The binder covers a strand of bacterial large ribosomal subunit protein uL6, the loops at either end of it, and parts of a neighbouring strand and helix. This surface mixes hydrophobic and charged side chains with exposed backbone. All structures and changes in binding described here are computed by a model that evaluates predicted interfaces, and none is measured.

Target sequence: MSRVGKQQIMIPAGVVAEVQPGLVKIKGPKGELQRIIDKRVTVNLTDGVLTCDVKNKENKTERALWGTFASHLKNMVIGVTQGFKKQLEINGVGYKVAMQGTDLKLEVGFSHSVIFKIPTGIKATVEKNQIALEGIDKELLGKTAAELRAVKKPEPYKGKGIKYLDEVVRRKAGKAVKGGS

Starting antibody Fv: VH: QVQLPESGPRLVKPSETLSLTCSVSGESISSSGRYWTWIRQHPGKGLEWIGNIYGSDKIYYSPSLKTRLTISIDTSKNQFYLRLNSATAADTAVYYCARDSLARVGRVLVRAGFDVWGQGTTVTVSS VL: DIVMTQSPLSLPVTPGEPASISCRSSQSLVFVNGLSLLDWYLQKPGQSPQLLIYLASYRASGVPDRFSGSGSGTYFTLKISRVEAEDVGVYYCMQSFLVPYTFGQGTKVEIK

This is the structural model for those sequences.
């Protein structure tokens, strides 16, 4: 049984959910999201509670889909009410970040600047060496943040690069003093 | 159709300044965030990157030439320039100007190679 | 400086047959998203160089599909599936990962 799939998603005041055949829409103070409903998933809205179900809860594939879709619905409700935010920082001597229009211009030790294109639905802002990404679509935000970090992942030894603000960059446990001699 | 003819003196005396012009036609030199580049080829040898310029605010020089090298741009004439002070015989080469291309791959715009080259101009440094 | 080493330096070919050129870099050229900052150029006799391949495997506009690039990191290959007479000249790999950009020594391809 998927514990995540069983969850009941309470629709808060100020949020409107609409369930149509094959489509769910959720509108709130920060915007509107919609999602196509997989053929194997049923979405119900009853008394301000959003739930989803699958035909065969004993099937591993359908049970995983059930949990995944329930999480999507919950995140849609949170996104249109609170929104999501992800913060990153750029570290290293000579490394810089600045806005270029709605996009980011990065200096990260390459022979030229790198322009990182911010997708529609995400807002980027820059303060010194910190980058804030905001949006109502949690999946798009997470993907965008991961792609930004991947431009220059933190180095294991000196920690230079782009990291999540709360990320502890794993250093190798000291350098290897002896290779078996 | 973008073209990048090079021009300048064919003979330069040792210790004098090597000066070349790249005239850009078919595209504004100030448009679209491109790097404009100088490359040279010594007699019977391969290619050597010299440096590039992006607008008025970003210039990269080959470290081996940096102390003698100036690259500049004149947007009103749609030209960019190479000046190499204190020329020696080792500076004898065919000099090319080239345009960096840009490609979008996923979320990033990156440099994608020199997609347009000039015809080349031979400069000889000799007494 | 990143050293680029090509092999072979001279490559006699028969038209209609395949050809292959390798290029090694003294350090990894891996950029963002697993892309490698490696170009291939052809300089035909008496001409300026022309771009064939960028980012290790992307063909430049107008380049025939008999040319292909592969490889990542420190080892790269340019292949010509069926050599034509017009393919003679000197082939160069180049890295743009760090300043200065550096070229390989060149591979002279000629009809035998």
């Amino acid at each position: 049984m998927s514990r995540v799939g069983k969850q009941q998603i309470m629709i808060p005041a100020g949020v409107v959910a609409e369930v149509q055949p094959g489509l769910v829409k959720i509108k709130g103070p920060k915007g509107e999201l919609q999602r196509i409903i997989d053929k194997r998933v049923t979405v119900n809205l009853t008394d301000g509670v959003l739930t989803c179900d699958v035909k065969n809860k004993e099937n591993k594939t359908e049970r995983a889909l059930w949990g995944t879709f329930a999480s999507h619905l919950k995140n849609m409700v949170i996104g249109v009410t609170q929104g999501f935010k992800k913060q990153l920082e750029i570290n290293g001597v000579g490394y810089k970040v600045a806005m270029q229009g709605t996009d980011l211009k990065l200096e990260v030790g390459f022979s030229h600047s790198v322009i990182f294109k911010i997708p529609t639905g995400i807002k980027a802002t820059v303060e010194k060496n910190q980058i804030a990404l905001e949006g109502i679509d949690k999946e798009l935000l997470g993907k965008t943040a991961a792609e930004l970090r991947a431009v220059k992942k933190p180095e294991p030894y000196k920690g230079k690069g782009i990291k999540y603000l709360d990320e502890v960059v794993r250093r190798k446990a000291g350098k290897a003093v002896k290779g078996g001699s | 159709q973008v073209q990048l003819p090079e021009s300048g003196p064919r003979l330069v005396k040792p210790s004098e300044t090597l000066s070349l012009t790249c005239s850009v036609s078919g595209e504004s030199i100030s448009s679209s965030g491109r790097y404009w580049t100088w490359i040279r080829q010594h007699p019977g040898k391969g290619l050597e990157w010299i440096g590039n310029i992006y607008g008025s605010d970003k210039i990269y020089y080959s470290p081996s030439l940096k102390t003698r090298l100036t690259i500049s741009i004149d947007t009103s004439k749609n030209q960019f320039y190479l000046r190499l002070n204190s020329a020696t015989a080792a500076d004898t080469a065919v000099y090319y100007c080239a345009r960096d291309s840009l490609a979008r791959v996923g979320r990033v715009l990156v440099r994608a190679g020199f997609d347009v080259w000039g015809q080349g101009t031979t400069v000889t440094v000799s007494s | 400086d990143i050293v680029m080493t090509q092999s072979p330096l001279s490559l006699p070919v028969t038209p209609g047959e395949p050809a292959s050129i390798s290029c090694r870099s003294s350090q990894s050229l891996v950029f963002v998203n697993g892309l490698s900052l490696l170009d291939w150029y052809l300089q035909k006799p008496g001409q300026s160089p022309q771009l064939l391949i960028y980012l290790a495997s992307y063909r430049a506009s107008g380049v025939p599909d008999r040319f292909s690039g592969s490889g990542s990191g420190t080892y790269f290959t340019l292949k010509i599936s069926r050599v034509e007479a017009e393919d003679v000249g000197v082939y160069y790999c180049m890295q743009s990962f760090l300043v200065p950009y550096t070229f390989g020594q060149g591979t002279k391809v000629e009809i035998k």

Binder residues carry the prefix H: for the heavy chain or L: for the light chain, and unprefixed residues belong to the target. Numbering is sequential along each chain and follows no antibody scheme. In the starting model, CDR-H3 runs along the target from His112 to Pro119, while the light chain meets Phe110 and Ser111. Each mutant is made from, and compared with, the best design so far, called the reference.

Tryptophan in place of H:Tyr60, in CDR-H2, gives a large predicted loss. The tyrosine only grazes Ser111, and the mutant cannot be placed reliably on the target. The larger ring may be hard to accommodate, but so faint an original contact does little to explain the result. The starting design remains the reference.

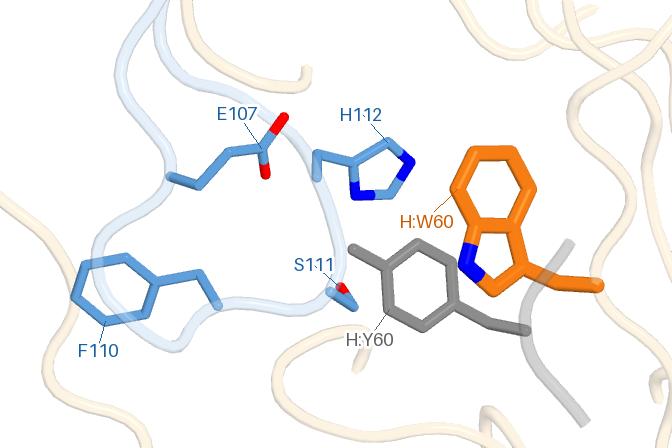
Tryptophan in place of H:Tyr60 near Glu107, Phe110, Ser111 and His112, with the old side chain gray, the new one orange and target residues blue, as in all close-ups. The close-ups each come from a single predicted structure, whose polar contacts are dashed; the text goes by what most predictions agree on, which may be fewer bonds.

Phenylalanine in place of H:Leu109, in CDR-H3, is predicted to be very damaging. The leucine pairs its backbone with that of Ile115 and rests its side chain against Ile115 and Lys117. No dependable binding geometry emerges for the mutant, perhaps because a rigid aromatic ring crowds the paired backbones. The edit is discarded.

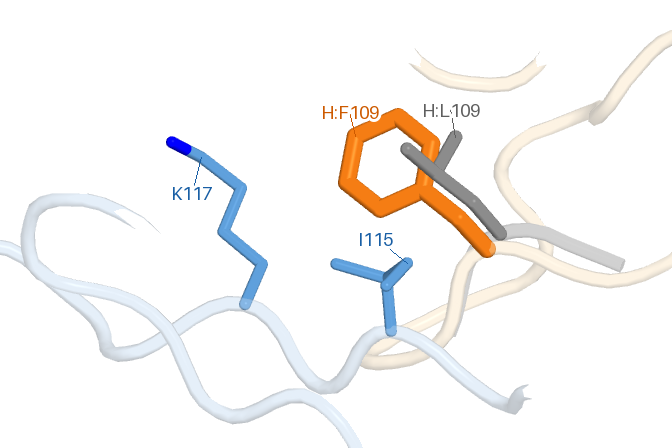
Phenylalanine in place of H:Leu109, with Ile115 and Lys117.

With alanine in place of H:Val108 in CDR-H3 and glutamine in place of L:Phe31 in CDR-L1, the modelled interaction gets much weaker. Both original residues lie against Val114, and the phenylalanine also meets Phe110. The mutant's position on the target is uncertain. Withdrawing nonpolar surface from both sides of this hydrophobic patch is a plausible cause, although the share of each edit is unknown. Neither is kept.

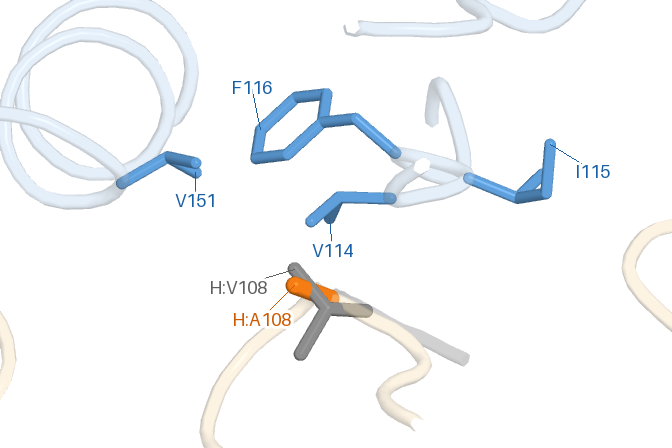
Alanine in place of H:Val108, with Val114, Ile115, Phe116 and Val151.

Tyrosine in place of H:Arg111, in CDR-H3, is expected to reduce affinity. The arginine lies against His112 and hydrogen-bonds to it through its own backbone, whereas the mutant yields no trustworthy complex. A flexible side chain may fit beside the histidine more easily than a stiff ring does. Arginine stays.

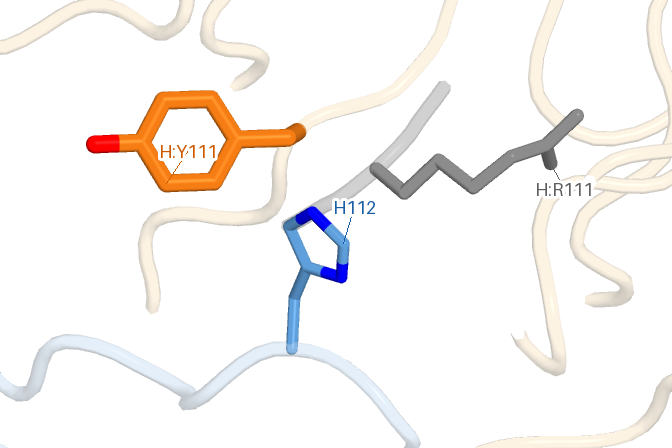
Tyrosine in place of H:Arg111, beside His112.

Valine in place of H:Leu109 brings a large predicted gain. It keeps the backbone bond to Ile115 and the side-chain contacts with Ile115 and Lys117. Nearby, H:Tyr35 gains a hydrogen bond to the Ser111 backbone, and H:Val110 and L:Val32 settle against Val114. Hydrogen bonds are lost from H:Arg111 to His112 and from L:Ser96 and L:Tyr101 to Ser111. Valine branches at its beta carbon and favors an extended backbone, so it may suit the strand pairing better than leucine. This mutant becomes the reference.

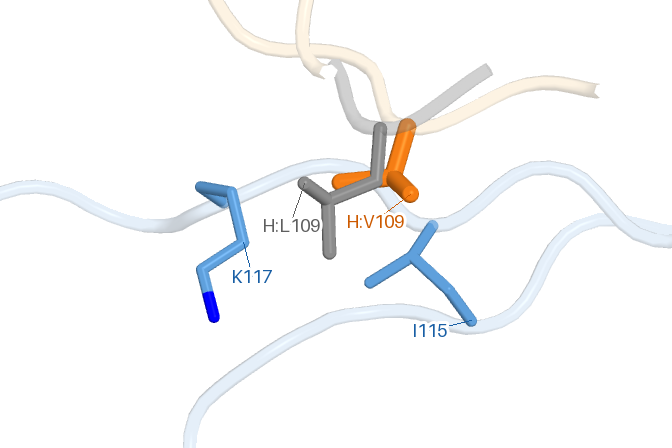
Valine in place of H:Leu109, with Ile115 and Lys117.

Phenylalanine in place of L:Leu98, in CDR-L3, leaves the modelled interaction essentially unchanged. The ring turns a marginal contact with Phe110 into a fuller one, but H:Tyr35 loses its contact with His112. The two changes may offset each other, and the edit is not carried forward.

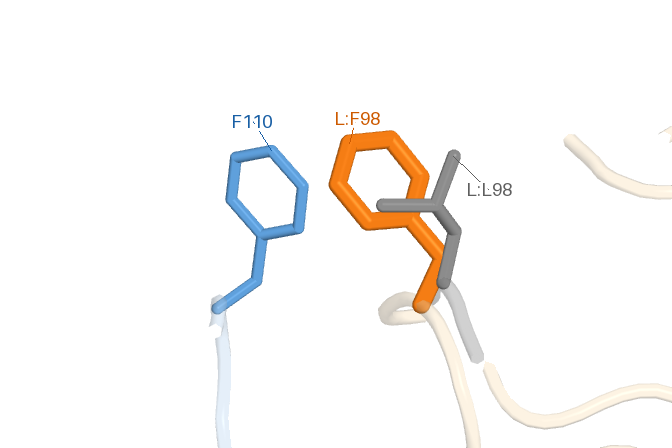
Phenylalanine in place of L:Leu98, beside Phe110.

Valine in place of L:Phe31 is predicted to be tolerated, with no clear benefit. The smaller side chain still reaches Phe110 but no longer Val114. Around Ser111, L:Ser96 and L:Phe97 gain backbone hydrogen bonds and L:Tyr101 gains contact, while H:Tyr35 loses its bond and H:Tyr60 its contact. An aromatic ring therefore seems dispensable here when the replacement is hydrophobic. The reference is unchanged.

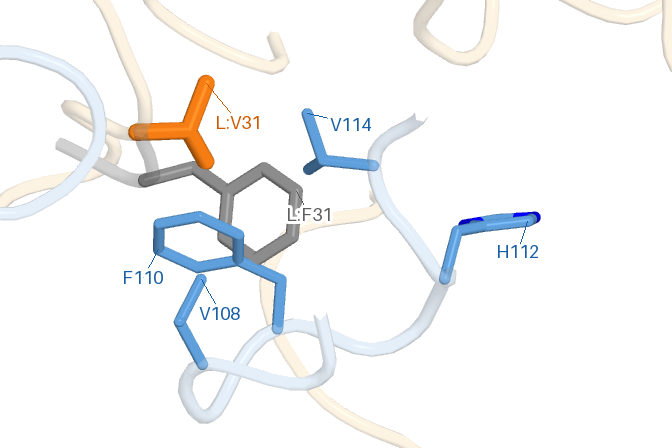
Valine in place of L:Phe31, with the target's Val108, Phe110, His112 and Val114.

Lysine in place of both H:Arg104 and H:Arg107, in CDR-H3, is expected to reduce affinity sharply. H:Lys104 has little of the former contact with Lys117. H:Lys107 keeps the backbone pairing with Lys117 and forms a salt bridge with Glu147, but gives up the contact with Pro119 and a further hydrogen bond to the Lys117 backbone. H:Tyr35 also loses its bond to Ser111. Charge is conserved, which suggests that arginine's broad guanidinium group matters at one or both positions. Both arginines are retained.

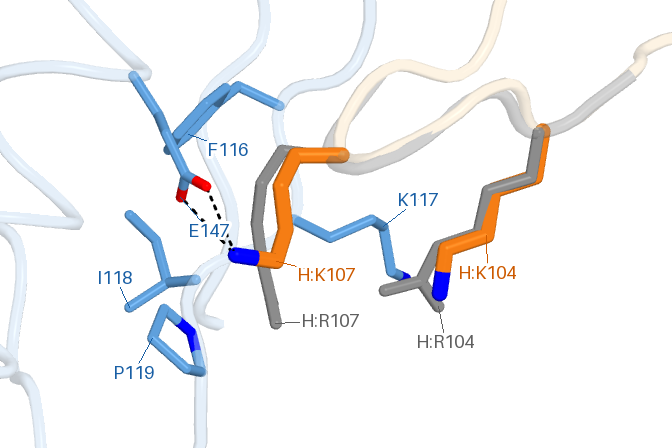
Lysine in place of H:Arg107 and H:Arg104, with Phe116, Lys117, Ile118, Pro119 and Glu147.

Leucine in place of L:Phe97 together with asparagine in place of L:Val99, both in CDR-L3, is predicted to be advantageous. Leucine preserves the contact with Phe110 and adds backbone hydrogen bonding to Ser111, and L:Ser96 regains its own bond to that serine. The asparagine brushes Ser111, where valine has no steady contact in the reference. The heavy chain gives up the H:Tyr35 bond and H:Tyr60 contact at Ser111, along with the H:Val110 contact at Val114. A closer fit of the CDR-L3 backbone may account for the gain, though neither edit can be credited alone. Both enter the reference.

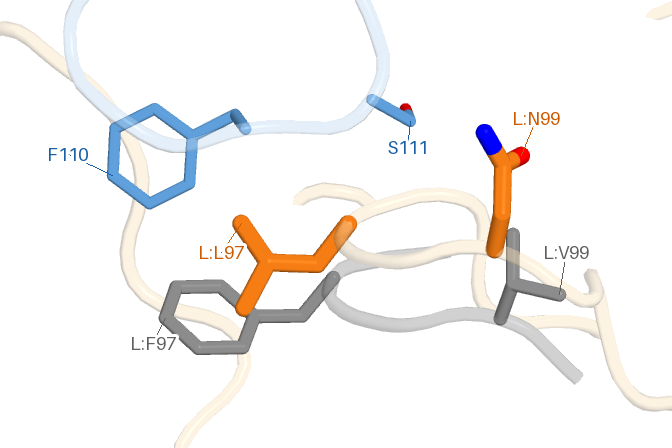
Leucine in place of L:Phe97 and asparagine in place of L:Val99, with Phe110 and Ser111.

Phenylalanine in place of H:Val108, combined with threonine in place of L:Ser96 in CDR-L3, results in a predicted loss. The ring extends beyond Val114 to Phe116 and Val151, and threonine keeps the backbone bond to Ser111. However, H:Arg107 loses its contact with Glu147 and one hydrogen bond to the Lys117 backbone. The added bulk may displace this neighbouring arginine, but a cost from threonine cannot be excluded. The pair is dropped.

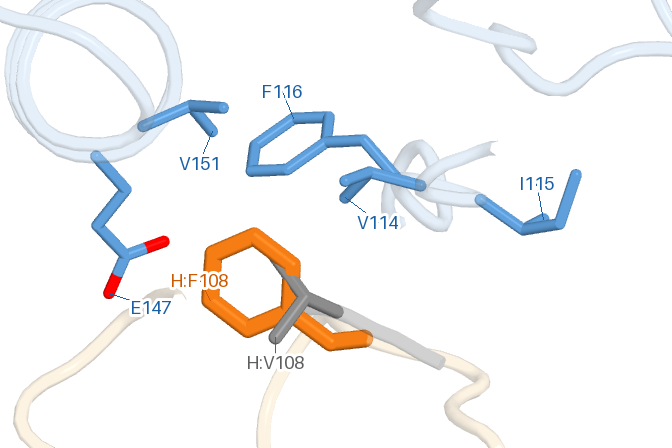
Phenylalanine in place of H:Val108, with Val114, Ile115, Phe116, Glu147 and Val151.

Glutamate in place of H:Arg104 makes no appreciable difference to predicted affinity. It maintains contact with Lys117 and adds a salt bridge, which may gain little if the charges are already well hydrated. This tolerance of charge reversal hints that the loss in the double lysine mutant arises mainly at H:Arg107. The edit is not adopted.

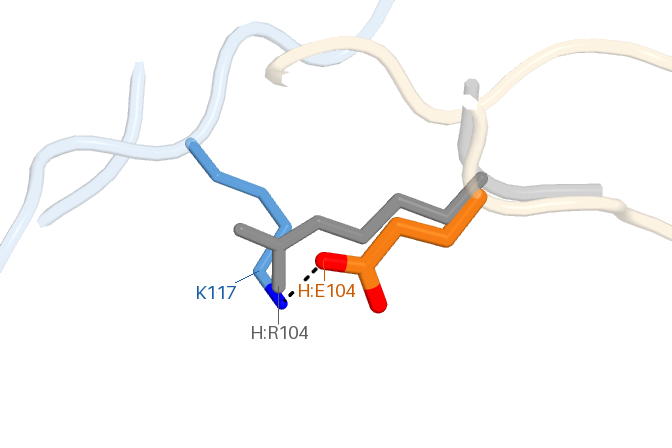
Glutamate in place of H:Arg104, beside Lys117.

With glycine in place of H:Val109, the modelled interaction gets far weaker. The backbone bond to Ile115 survives, but the side-chain contacts with Ile115 and Lys117 disappear, and H:Arg107 loses a hydrogen bond to the Lys117 backbone. Glycine offers no side chain and probably loosens the loop. Taken with leucine and phenylalanine, it suggests that this position needs a compact side chain that supports an extended backbone. Valine stays.

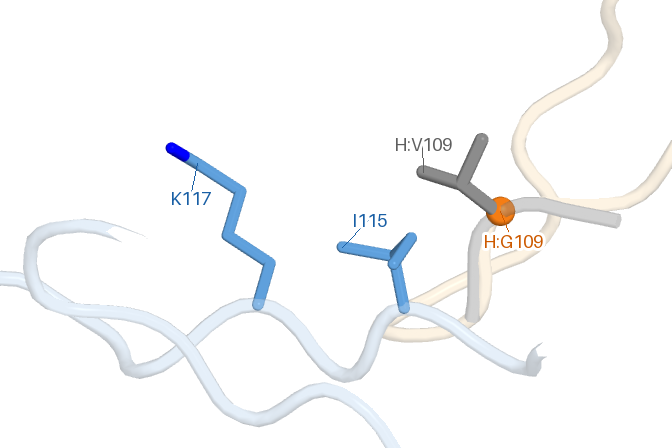
Glycine in place of H:Val109, with Ile115 and Lys117.

Threonine in place of H:Val110, in CDR-H3, is expected to enhance affinity. The valine makes only a faint contact with Val114, whereas threonine hydrogen-bonds to His112. H:Tyr35 gains a bond to the Ser113 backbone, L:Asn99 gains one to the Ser111 backbone, and L:Leu37 meets His112. In exchange, H:Arg107 loses its Glu147 contact and a bond to the Lys117 backbone, and H:Val109 loses side-chain contact with Ile115. Threonine likely helps by keeping valine's branched shape while offering a hydroxyl to the histidine. The mutant becomes the reference.

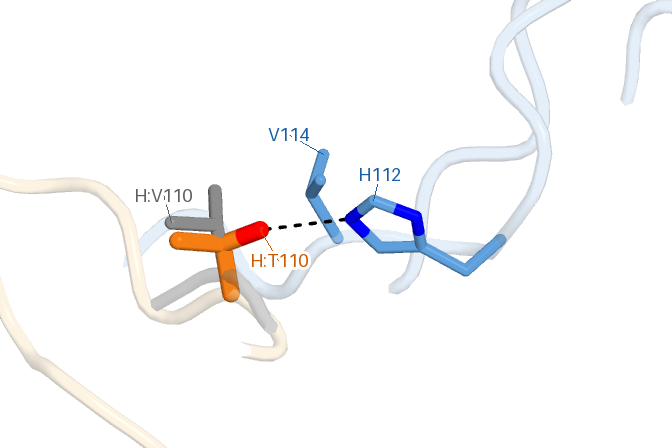
Threonine in place of H:Val110, with His112 and Val114.

Histidine in place of H:Tyr35, in CDR-H1, is predicted to be roughly neutral. The shorter side chain still lies against His112 but lacks the bond to the Ser113 backbone, and L:Asn99 loses its bond to Ser111. These bonds apparently contribute little, or their loss is offset in a way the contacts do not show. Tyrosine is kept.

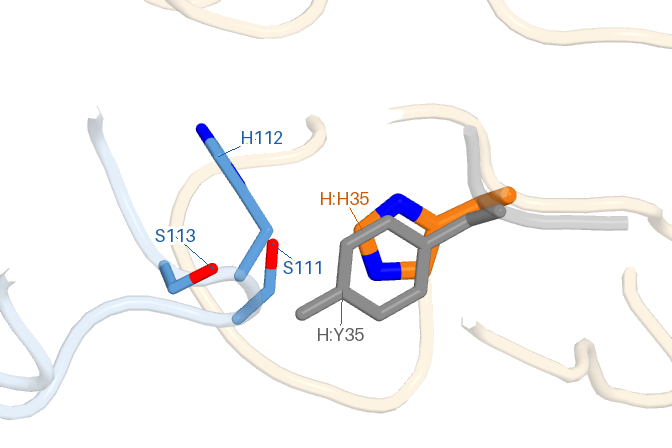
Histidine in place of H:Tyr35, with Ser111, His112 and Ser113.

The best design overall carries H:Val109, H:Thr110, L:Leu97 and L:Asn99. Its interface is modelled with confidence, and it shows a large predicted gain over the start.

Final sequence: VH: QVQLPESGPRLVKPSETLSLTCSVSGESISSSGRYWTWIRQHPGKGLEWIGNIYGSDKIYYSPSLKTRLTISIDTSKNQFYLRLNSATAADTAVYYCARDSLARVGRVVTRAGFDVWGQGTTVTVSS VL: DIVMTQSPLSLPVTPGEPASISCRSSQSLVFVNGLSLLDWYLQKPGQSPQLLIYLASYRASGVPDRFSGSGSGTYFTLKISRVEAEDVGVYYCMQSLLNPYTFGQGTKVEIK

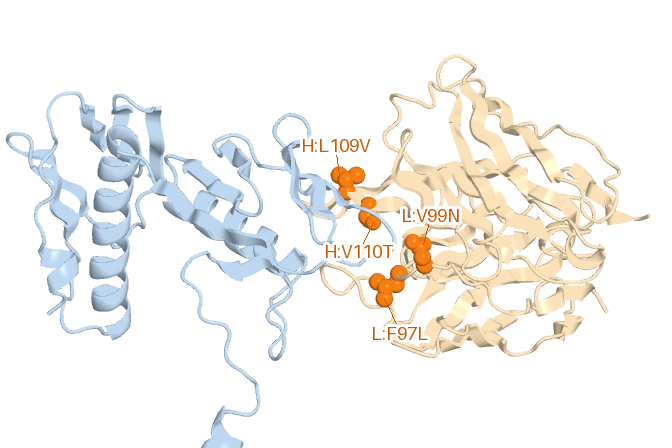
The whole final complex, with the target pale blue, the binder pale orange and side chains that differ from the start as orange spheres.

The predictions favor a binder that pairs its CDR-H3 backbone with Ile115 and Lys117. H:Val109 supplies the compact, branched side chain preferred there, and H:Arg107 lies across Phe116 and Pro119. His112 is best served by a small hydrogen-bonding partner, H:Thr110, with H:Arg111 and the ring of H:Tyr35 alongside. Phe110 and Val114 call for nonpolar cover from H:Val108, L:Phe31, L:Val32 and L:Leu97, though not necessarily aromatic cover. Ser111 takes hydrogen bonds from CDR-L3, notably from the backbones of L:Ser96 and L:Leu97. H:Lys58 forms a salt bridge with Glu107 in both the starting and final models, but its contribution is untested.

The predictions argue against glycine or phenylalanine at H:109, tryptophan at H:60 and tyrosine at H:111. They also disfavor three paired changes: lysine at H:104 and H:107, alanine at H:108 with glutamine at L:31, and phenylalanine at H:108 with threonine at L:96. An extra salt bridge or a larger contact surface does not by itself ensure a predicted gain on this target.